Mutating a nanobody against a HAD-IA family hydrolase

The target is a HAD-IA family hydrolase: MINTILSDFSHVILFPKDKIYTGKLNALNDILLNKYGDYDFFNYFEFNQPLLDFYKSLKEKYSINIFTSGTVQNNLSVRKIIDQIFDNIYTAKDYGVNKTDSTAYELIAKKLNRKTNDIFFVDDQKENLQAAEEAGMTTVLYKDILQFKKEAKKVLT

The starting nanobody, numbered sequentially along its chain, is: QVQLVESGGGSVQAGGSLRLSCAASGNSNHIFRMGWFRQGPGKEREGVASINEHAFMHYYTDSVKGRFTISQDNAKNTIYLQMNSLKPEDTAMYFCAGYVAHLVRSQRMLRTMYWGRGTQVTVSS

Structure prediction before any mutation:
């Protein structure tokens, strides 16, 4: 029975404000740091607020956690928000794992003290979803909030 | 805490050279990127050059490519900016910056940026 949500961060929870930009958030952050040094983070990035609100509504029933390949989640202003919502934030680099490898999801399940069958994993990249499915997790591809809520209701009830 | 101290600024004629140094002290072992920024009269501060911990990834703003070289000492406590073929538009206060990672909640690292006081570079025509 699903009791745990594991969510990607980049291009799921946090997006660039410039909708033409389709690259990695770490790369954009590096460009901005090289050009400006200190900069107003939320001039260039924005939260998926509807998704955050949906996750907040689920906290009484589910443990909600992040699993990301990036590092922009470590920005202080970002942490002030996500620390209030998510129980754990796992960065693949901290454990020497790759999100395209099914063993990464087995490791994260052990860190959560959960069976992979009890975990619902959300990501915008099909290769990551495939690896999580190989480890035994239930997955949903994130496209937009309306699609995600419909598919999440099939899994989380 | 990290302290960054710049040196090597001064006045030169156009076409001349200067070498800036930035020495890091304090808890400097956690610095993963260092760089130079400058602020000219009436302008916003802009990035000039940077080097990360791996040293193979150097950044240069377009206006200084081929003229400026950033380097780092073996102990990684000091970076240098060799400035050749200086132009009047290079006149600015030059600041050293360092990005420091910290452990938060035993698993996380927050990035904090430290700034030096700056060193003036003046290039006369």

All structures and outcomes here come from computational prediction, and none has been measured in a binding experiment.

Round 1 mutates the nanobody's Tyr59 to Asn, in CDR2, and the variant is predicted to bind worse. Tyr59 rests against the target's Asn34, while the variant cannot be placed reliably on the target. A small amide probably offers less packing surface than an aromatic ring. The starting design remains the reference, the best design so far, on which each new mutation is made and judged.

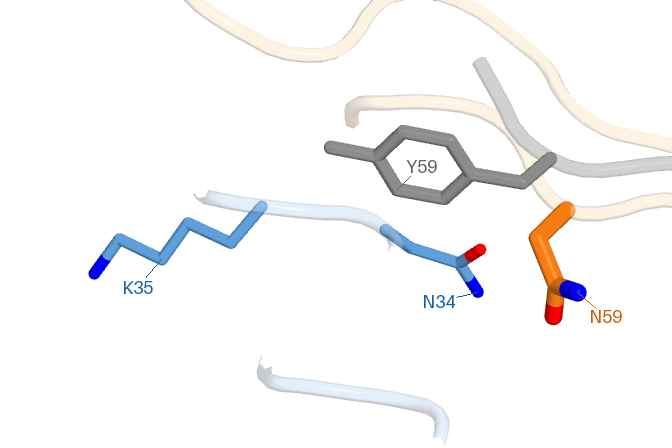
Tyr59 to Asn beside target Asn34 and Lys35, with the old side chain gray, the new one orange and target residues blue. Here and below, any dashes link polar atoms that lie close in one sampled model; some don't hold up in repeat predictions, and the text doesn't count them.

Round 2 changes Leu110 to Tyr in CDR3, and predicted binding is better. Leucine lies against target Leu76 and Arg79, whereas tyrosine concentrates on Leu76. The binder's Arg111 gains a backbone-to-backbone hydrogen bond with target Asn74, although its Gln107 loses a hydrogen bond to target Tyr95. The broad ring may seat the loop more favorably against the hydrophobic Leu76. Tyr110 is carried forward.

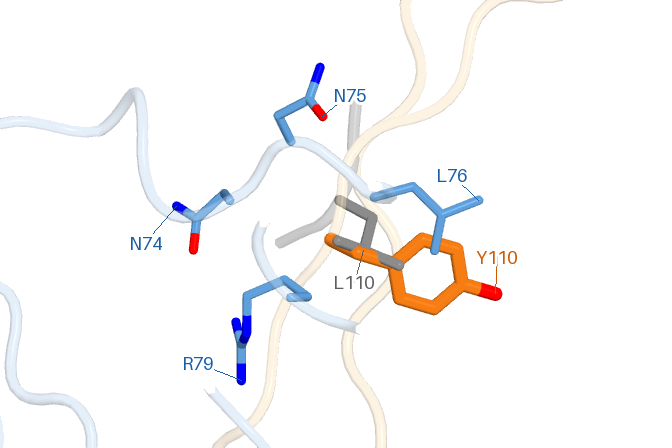
Leu110 to Tyr, with target Asn74, Asn75, Leu76 and Arg79.

In round 3, Ser50 to Thr in CDR2 leaves predicted binding about the same. Both residues form a hydrogen bond with target Asn34, so threonine's extra methyl group seems to be tolerated without adding anything. The reference keeps serine.

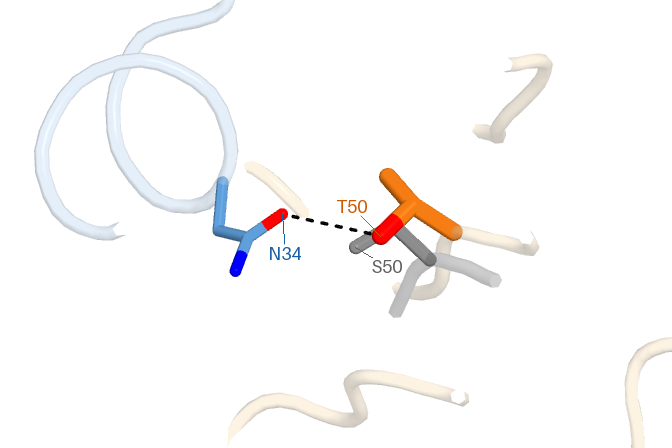
Ser50 to Thr beside target Asn34.

Round 4 tries Met109 to Pro in CDR3, which is predicted to bind far worse. The backbone of Met109 forms a hydrogen bond with target Arg79, and the proline variant yields no dependable complex. Proline restricts the backbone and lacks an amide hydrogen, and either feature could upset this stretch of the loop. Met109 stays.

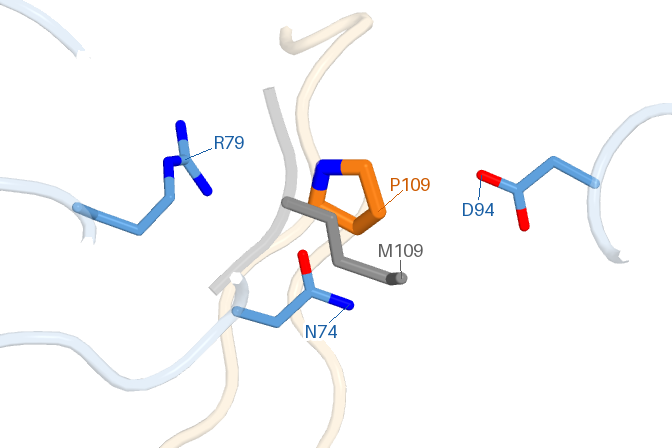
Met109 to Pro, with target Asn74, Arg79 and Asp94.

With Tyr99 to Thr in CDR3, round 5 gives far worse predicted binding. Tyr99 leans on target Leu33, but the variant's position on the target is uncertain. The short, branched threonine probably cannot reach the hydrophobic side chain that the ring covers. The mutation is dropped.

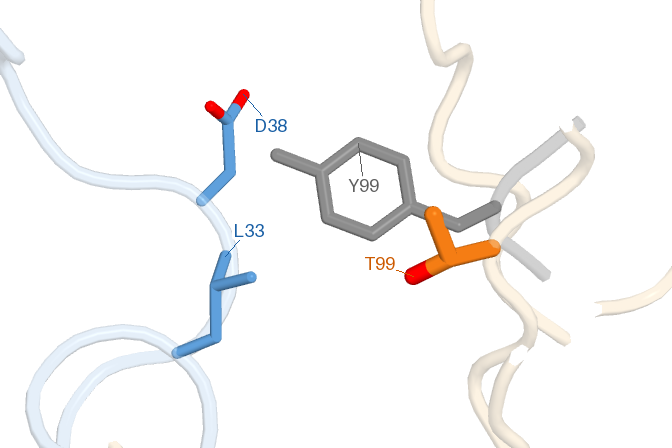
Tyr99 to Thr near target Leu33 and Asp38.

Round 6 changes Gln107 to Pro in CDR3, and the design is predicted to bind about as well as the reference. Glutamine only grazes target Asn88, Tyr90 and Tyr95, and proline similarly brushes Asn88, Ile89 and Tyr95. Unlike position 109, this loosely engaged site appears to have little to lose from a proline. The reference retains Gln107.

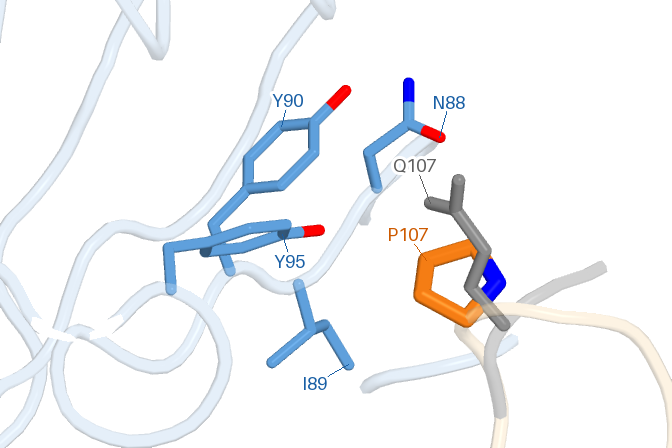
Gln107 to Pro, with target Asn88, Ile89, Tyr90 and Tyr95.

Round 7 mutates Ser50 to Lys, and predicted binding is far worse. Serine's hydrogen bond to target Asn34 gives way to a complex too uncertain to interpret. Since threonine is tolerated, the site seems to suit a small hydroxyl side chain and to have trouble housing a long, charged one. Ser50 stays.

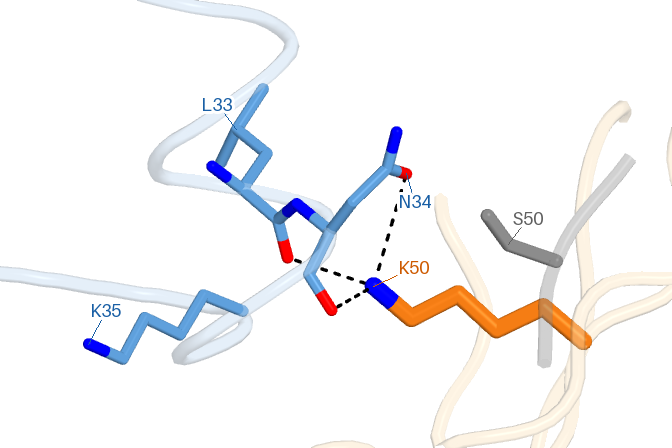
Ser50 to Lys near target Leu33, Asn34 and Lys35.

In round 8, the Tyr110 to Met variant is predicted to bind worse. Tyrosine lies against target Leu76, while the methionine design finds no convincing placement. Leucine and methionine are both hydrophobic and both trail tyrosine, which suggests that the flat ring or its hydroxyl contributes something more. The reference is unchanged.

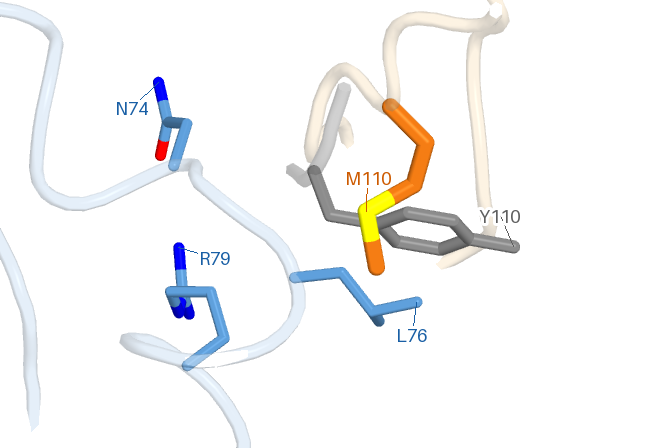
Tyr110 to Met, with target Asn74, Leu76 and Arg79.

Round 9 tests Tyr99 to Phe, and the prediction is for worse binding. Phenylalanine retains the ring that meets target Leu33, yet the variant has no trustworthy binding geometry. The loss is smaller than with threonine, so both ring and hydroxyl probably matter, though the reference's contacts do not explain the hydroxyl's role. Tyr99 is kept.

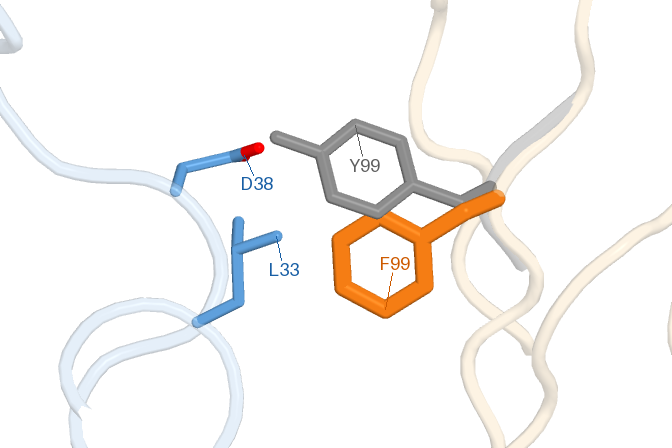
Tyr99 to Phe beside target Leu33 and Asp38.

Round 10 changes Met113 to Ser in CDR3, which is predicted to bind better. Methionine rests on target Gly37 and Asp38, whereas serine forms a hydrogen bond with Asp38. The binder's Tyr99 also shifts its packing from target Leu33 to Gly37. A small hydroxyl donor is plausibly a better partner for a carboxylate than a long nonpolar chain is. Ser113 joins Tyr110 in the reference.

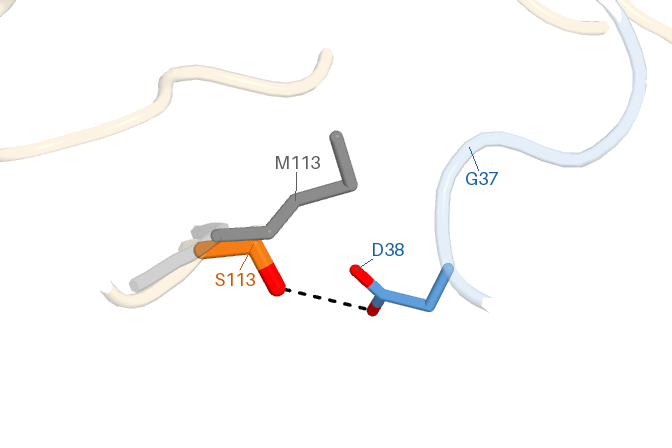
Met113 to Ser, with target Gly37 and Asp38.

Ser113 to Asp, in round 11, makes predicted binding far worse. The hydroxyl that bonds to target Asp38 is gone, and no reliable complex emerges. Repulsion between two neighboring carboxylates is a likely cause. Ser113 stays.

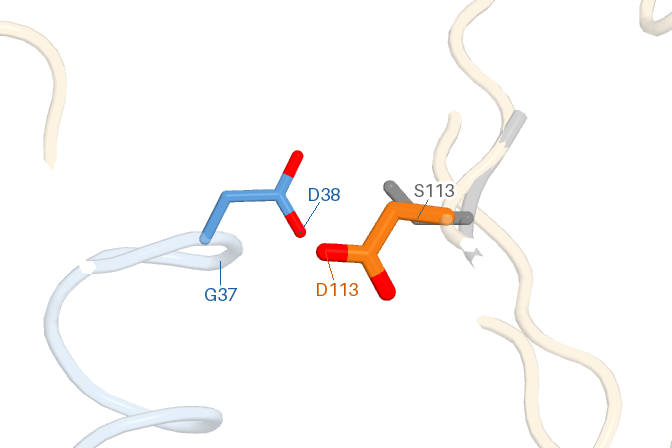
Ser113 to Asp, overlaid on the reference's pose beside target Gly37 and Asp38.

Round 12 tries Tyr59 to Asn on the current reference, and it is again predicted to bind worse. This time the variant can be placed, and asparagine touches target Asn34 as tyrosine does. The contacts alone therefore do not explain the loss, although the ring's broader surface may count. Tyr59 is retained.

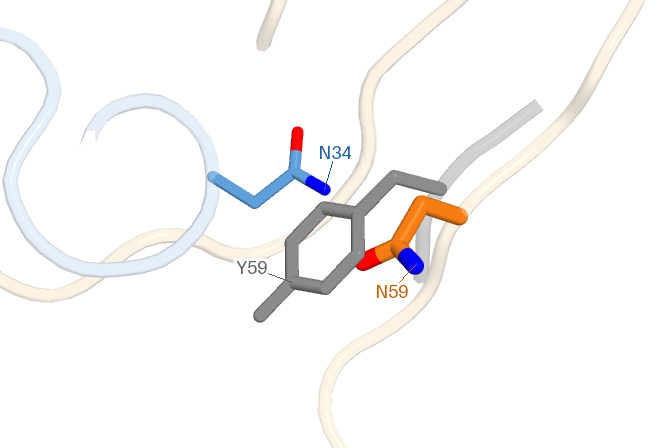
Tyr59 to Asn next to target Asn34.

Round 13 mutates Arg33 to Asn in CDR1, giving a design predicted to bind far worse. Arginine makes a salt bridge with target Asp30, lies along Leu33 and forms a hydrogen bond with Asn34. The variant's placement is unresolved. Asparagine can form hydrogen bonds, but it presumably lacks the reach and charge needed here. Arg33 stays.

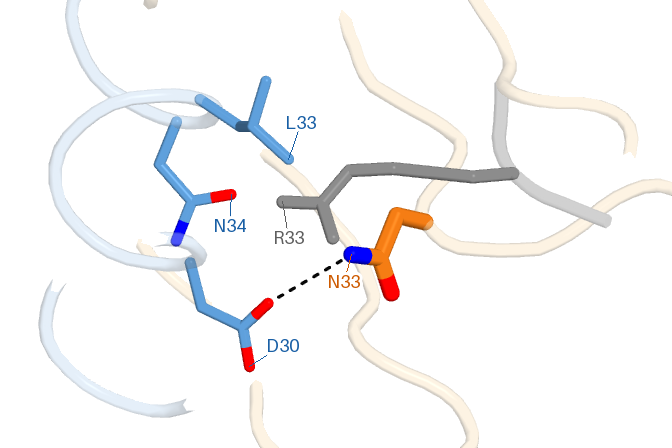
Arg33 to Asn, with target Asp30, Leu33 and Asn34.

In round 14, Thr112 to Ile in CDR3 leads to far worse predicted binding. Threonine makes only glancing contact with target Leu76, and the isoleucine design cannot be positioned with confidence. So light a contact does not explain so large a loss. Threonine's size or hydroxyl may help shape the loop, and the reference keeps it.

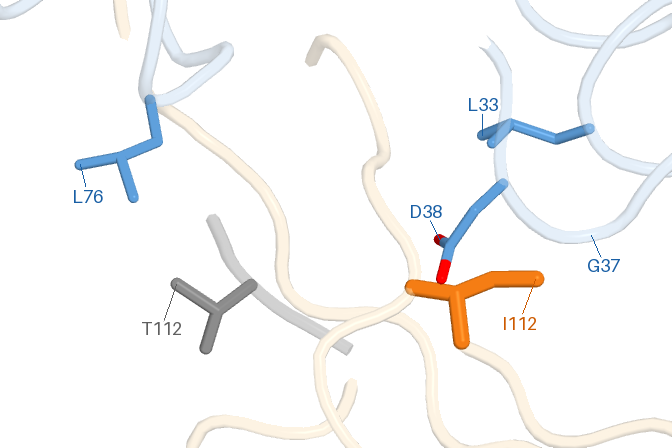
Thr112 to Ile, overlaid on the reference's pose near target Leu33, Gly37, Asp38 and Leu76.

Round 15 changes Ser113 to Lys, and the variant is predicted to bind far worse. Lysine could in principle replace the hydrogen bond to target Asp38 with a salt bridge, but no credible complex appears. With methionine, aspartate and lysine all behind serine, the site seems to favor a small, neutral hydrogen bond donor. The mutation is discarded.

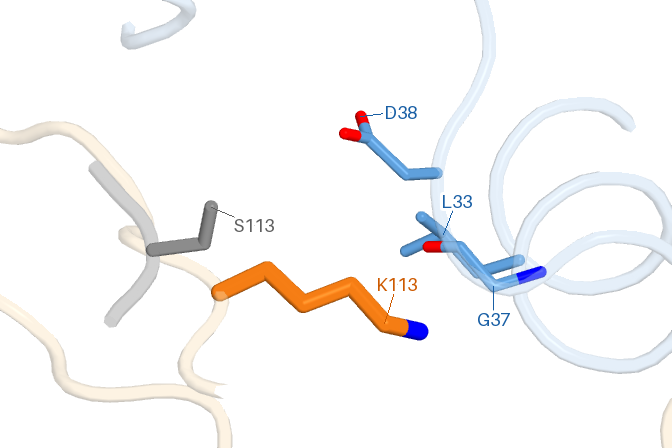
Ser113 to Lys, with target Leu33, Gly37 and Asp38.

Round 16 tests Tyr110 to Ser, and predicted binding is worse. Where tyrosine sits against target Leu76, serine only skims Asn74, Leu76 and Arg79. The binder's Tyr99 regains contact with target Leu33, without making up the difference. A hydroxyl alone apparently cannot stand in for the large ring, and Tyr110 stays.

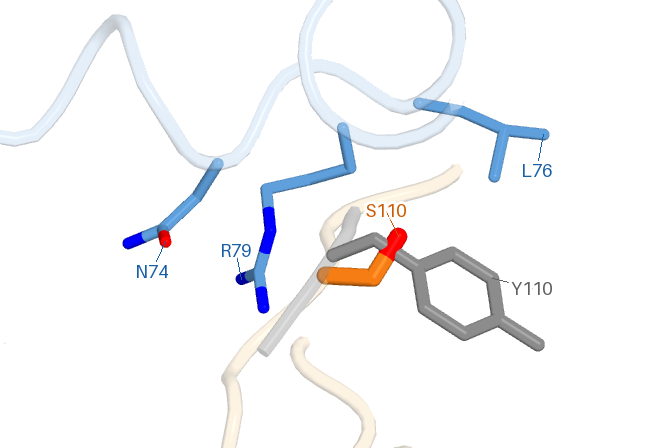
Tyr110 to Ser near target Asn74, Leu76 and Arg79.

The Arg33 to Ala variant of round 17 is predicted to bind far worse. Alanine removes the groups that engage target Asp30, Leu33 and Asn34, and the binding arrangement becomes uncertain. Together with the asparagine result, this points to a need for a long, positive side chain, though neither mutation separates length from charge. Arg33 is kept.

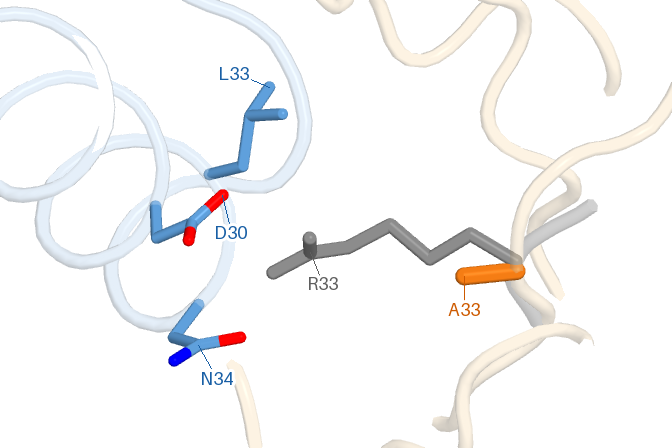
Arg33 to Ala, overlaid on the reference's pose with target Asp30, Leu33 and Asn34.

Round 18 mutates Arg111 to Glu in CDR3, and the design is predicted to bind far better. Both residues lie against target Asn74 and share a backbone-to-backbone hydrogen bond with it. Elsewhere, the binder's Tyr99 recovers its packing with target Leu33, while its Arg108 loses a salt bridge to target Asp83. These contacts do not readily explain the size of the gain. One possibility is that a less positive loop sits more easily near target Arg79. Glu111 is carried forward.

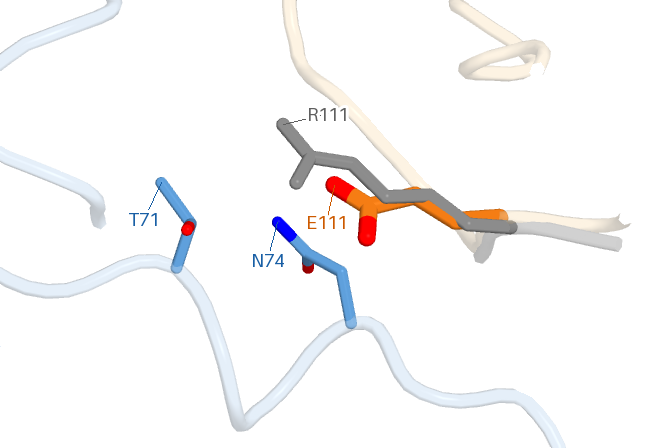
Arg111 to Glu beside target Thr71 and Asn74.

The best design overall combines Leu110 to Tyr, Arg111 to Glu and Met113 to Ser. It is predicted to bind far better than the starting nanobody, with moderate confidence in the modelled interface. Its sequence is: QVQLVESGGGSVQAGGSLRLSCAASGNSNHIFRMGWFRQGPGKEREGVASINEHAFMHYYTDSVKGRFTISQDNAKNTIYLQMNSLKPEDTAMYFCAGYVAHLVRSQRMYETSYWGRGTQVTVSS

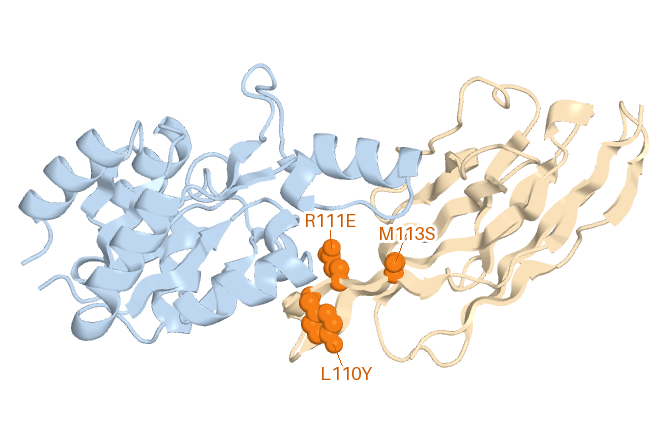
The final complex, with the target pale blue, the nanobody pale orange and the mutated side chains Tyr110, Glu111 and Ser113 as orange spheres.

The predictions favor a binder that holds two neighboring parts of this target. Along target Asp30 to Asp38, they favor the long, positive Arg33 facing Asp30, a small hydroxyl residue at position 50 and tyrosine at 59 beside Asn34, Tyr99 against Leu33 and Gly37, and the small, neutral Ser113 at Asp38. The framework residues Phe37, Gly47 and Trp115 also contact this stretch, but remain untested.

Around target Asn74, Leu76 and Arg79, the predictions favor a CDR3 that offers backbone hydrogen bonds, a tyrosine at position 110 to cover Leu76, and glutamate over arginine at 111. They disfavor shortening Arg33, lysine at 50, either charge at 113, proline at 109, isoleucine at 112, and replacing the tyrosines at 59, 99 or 110.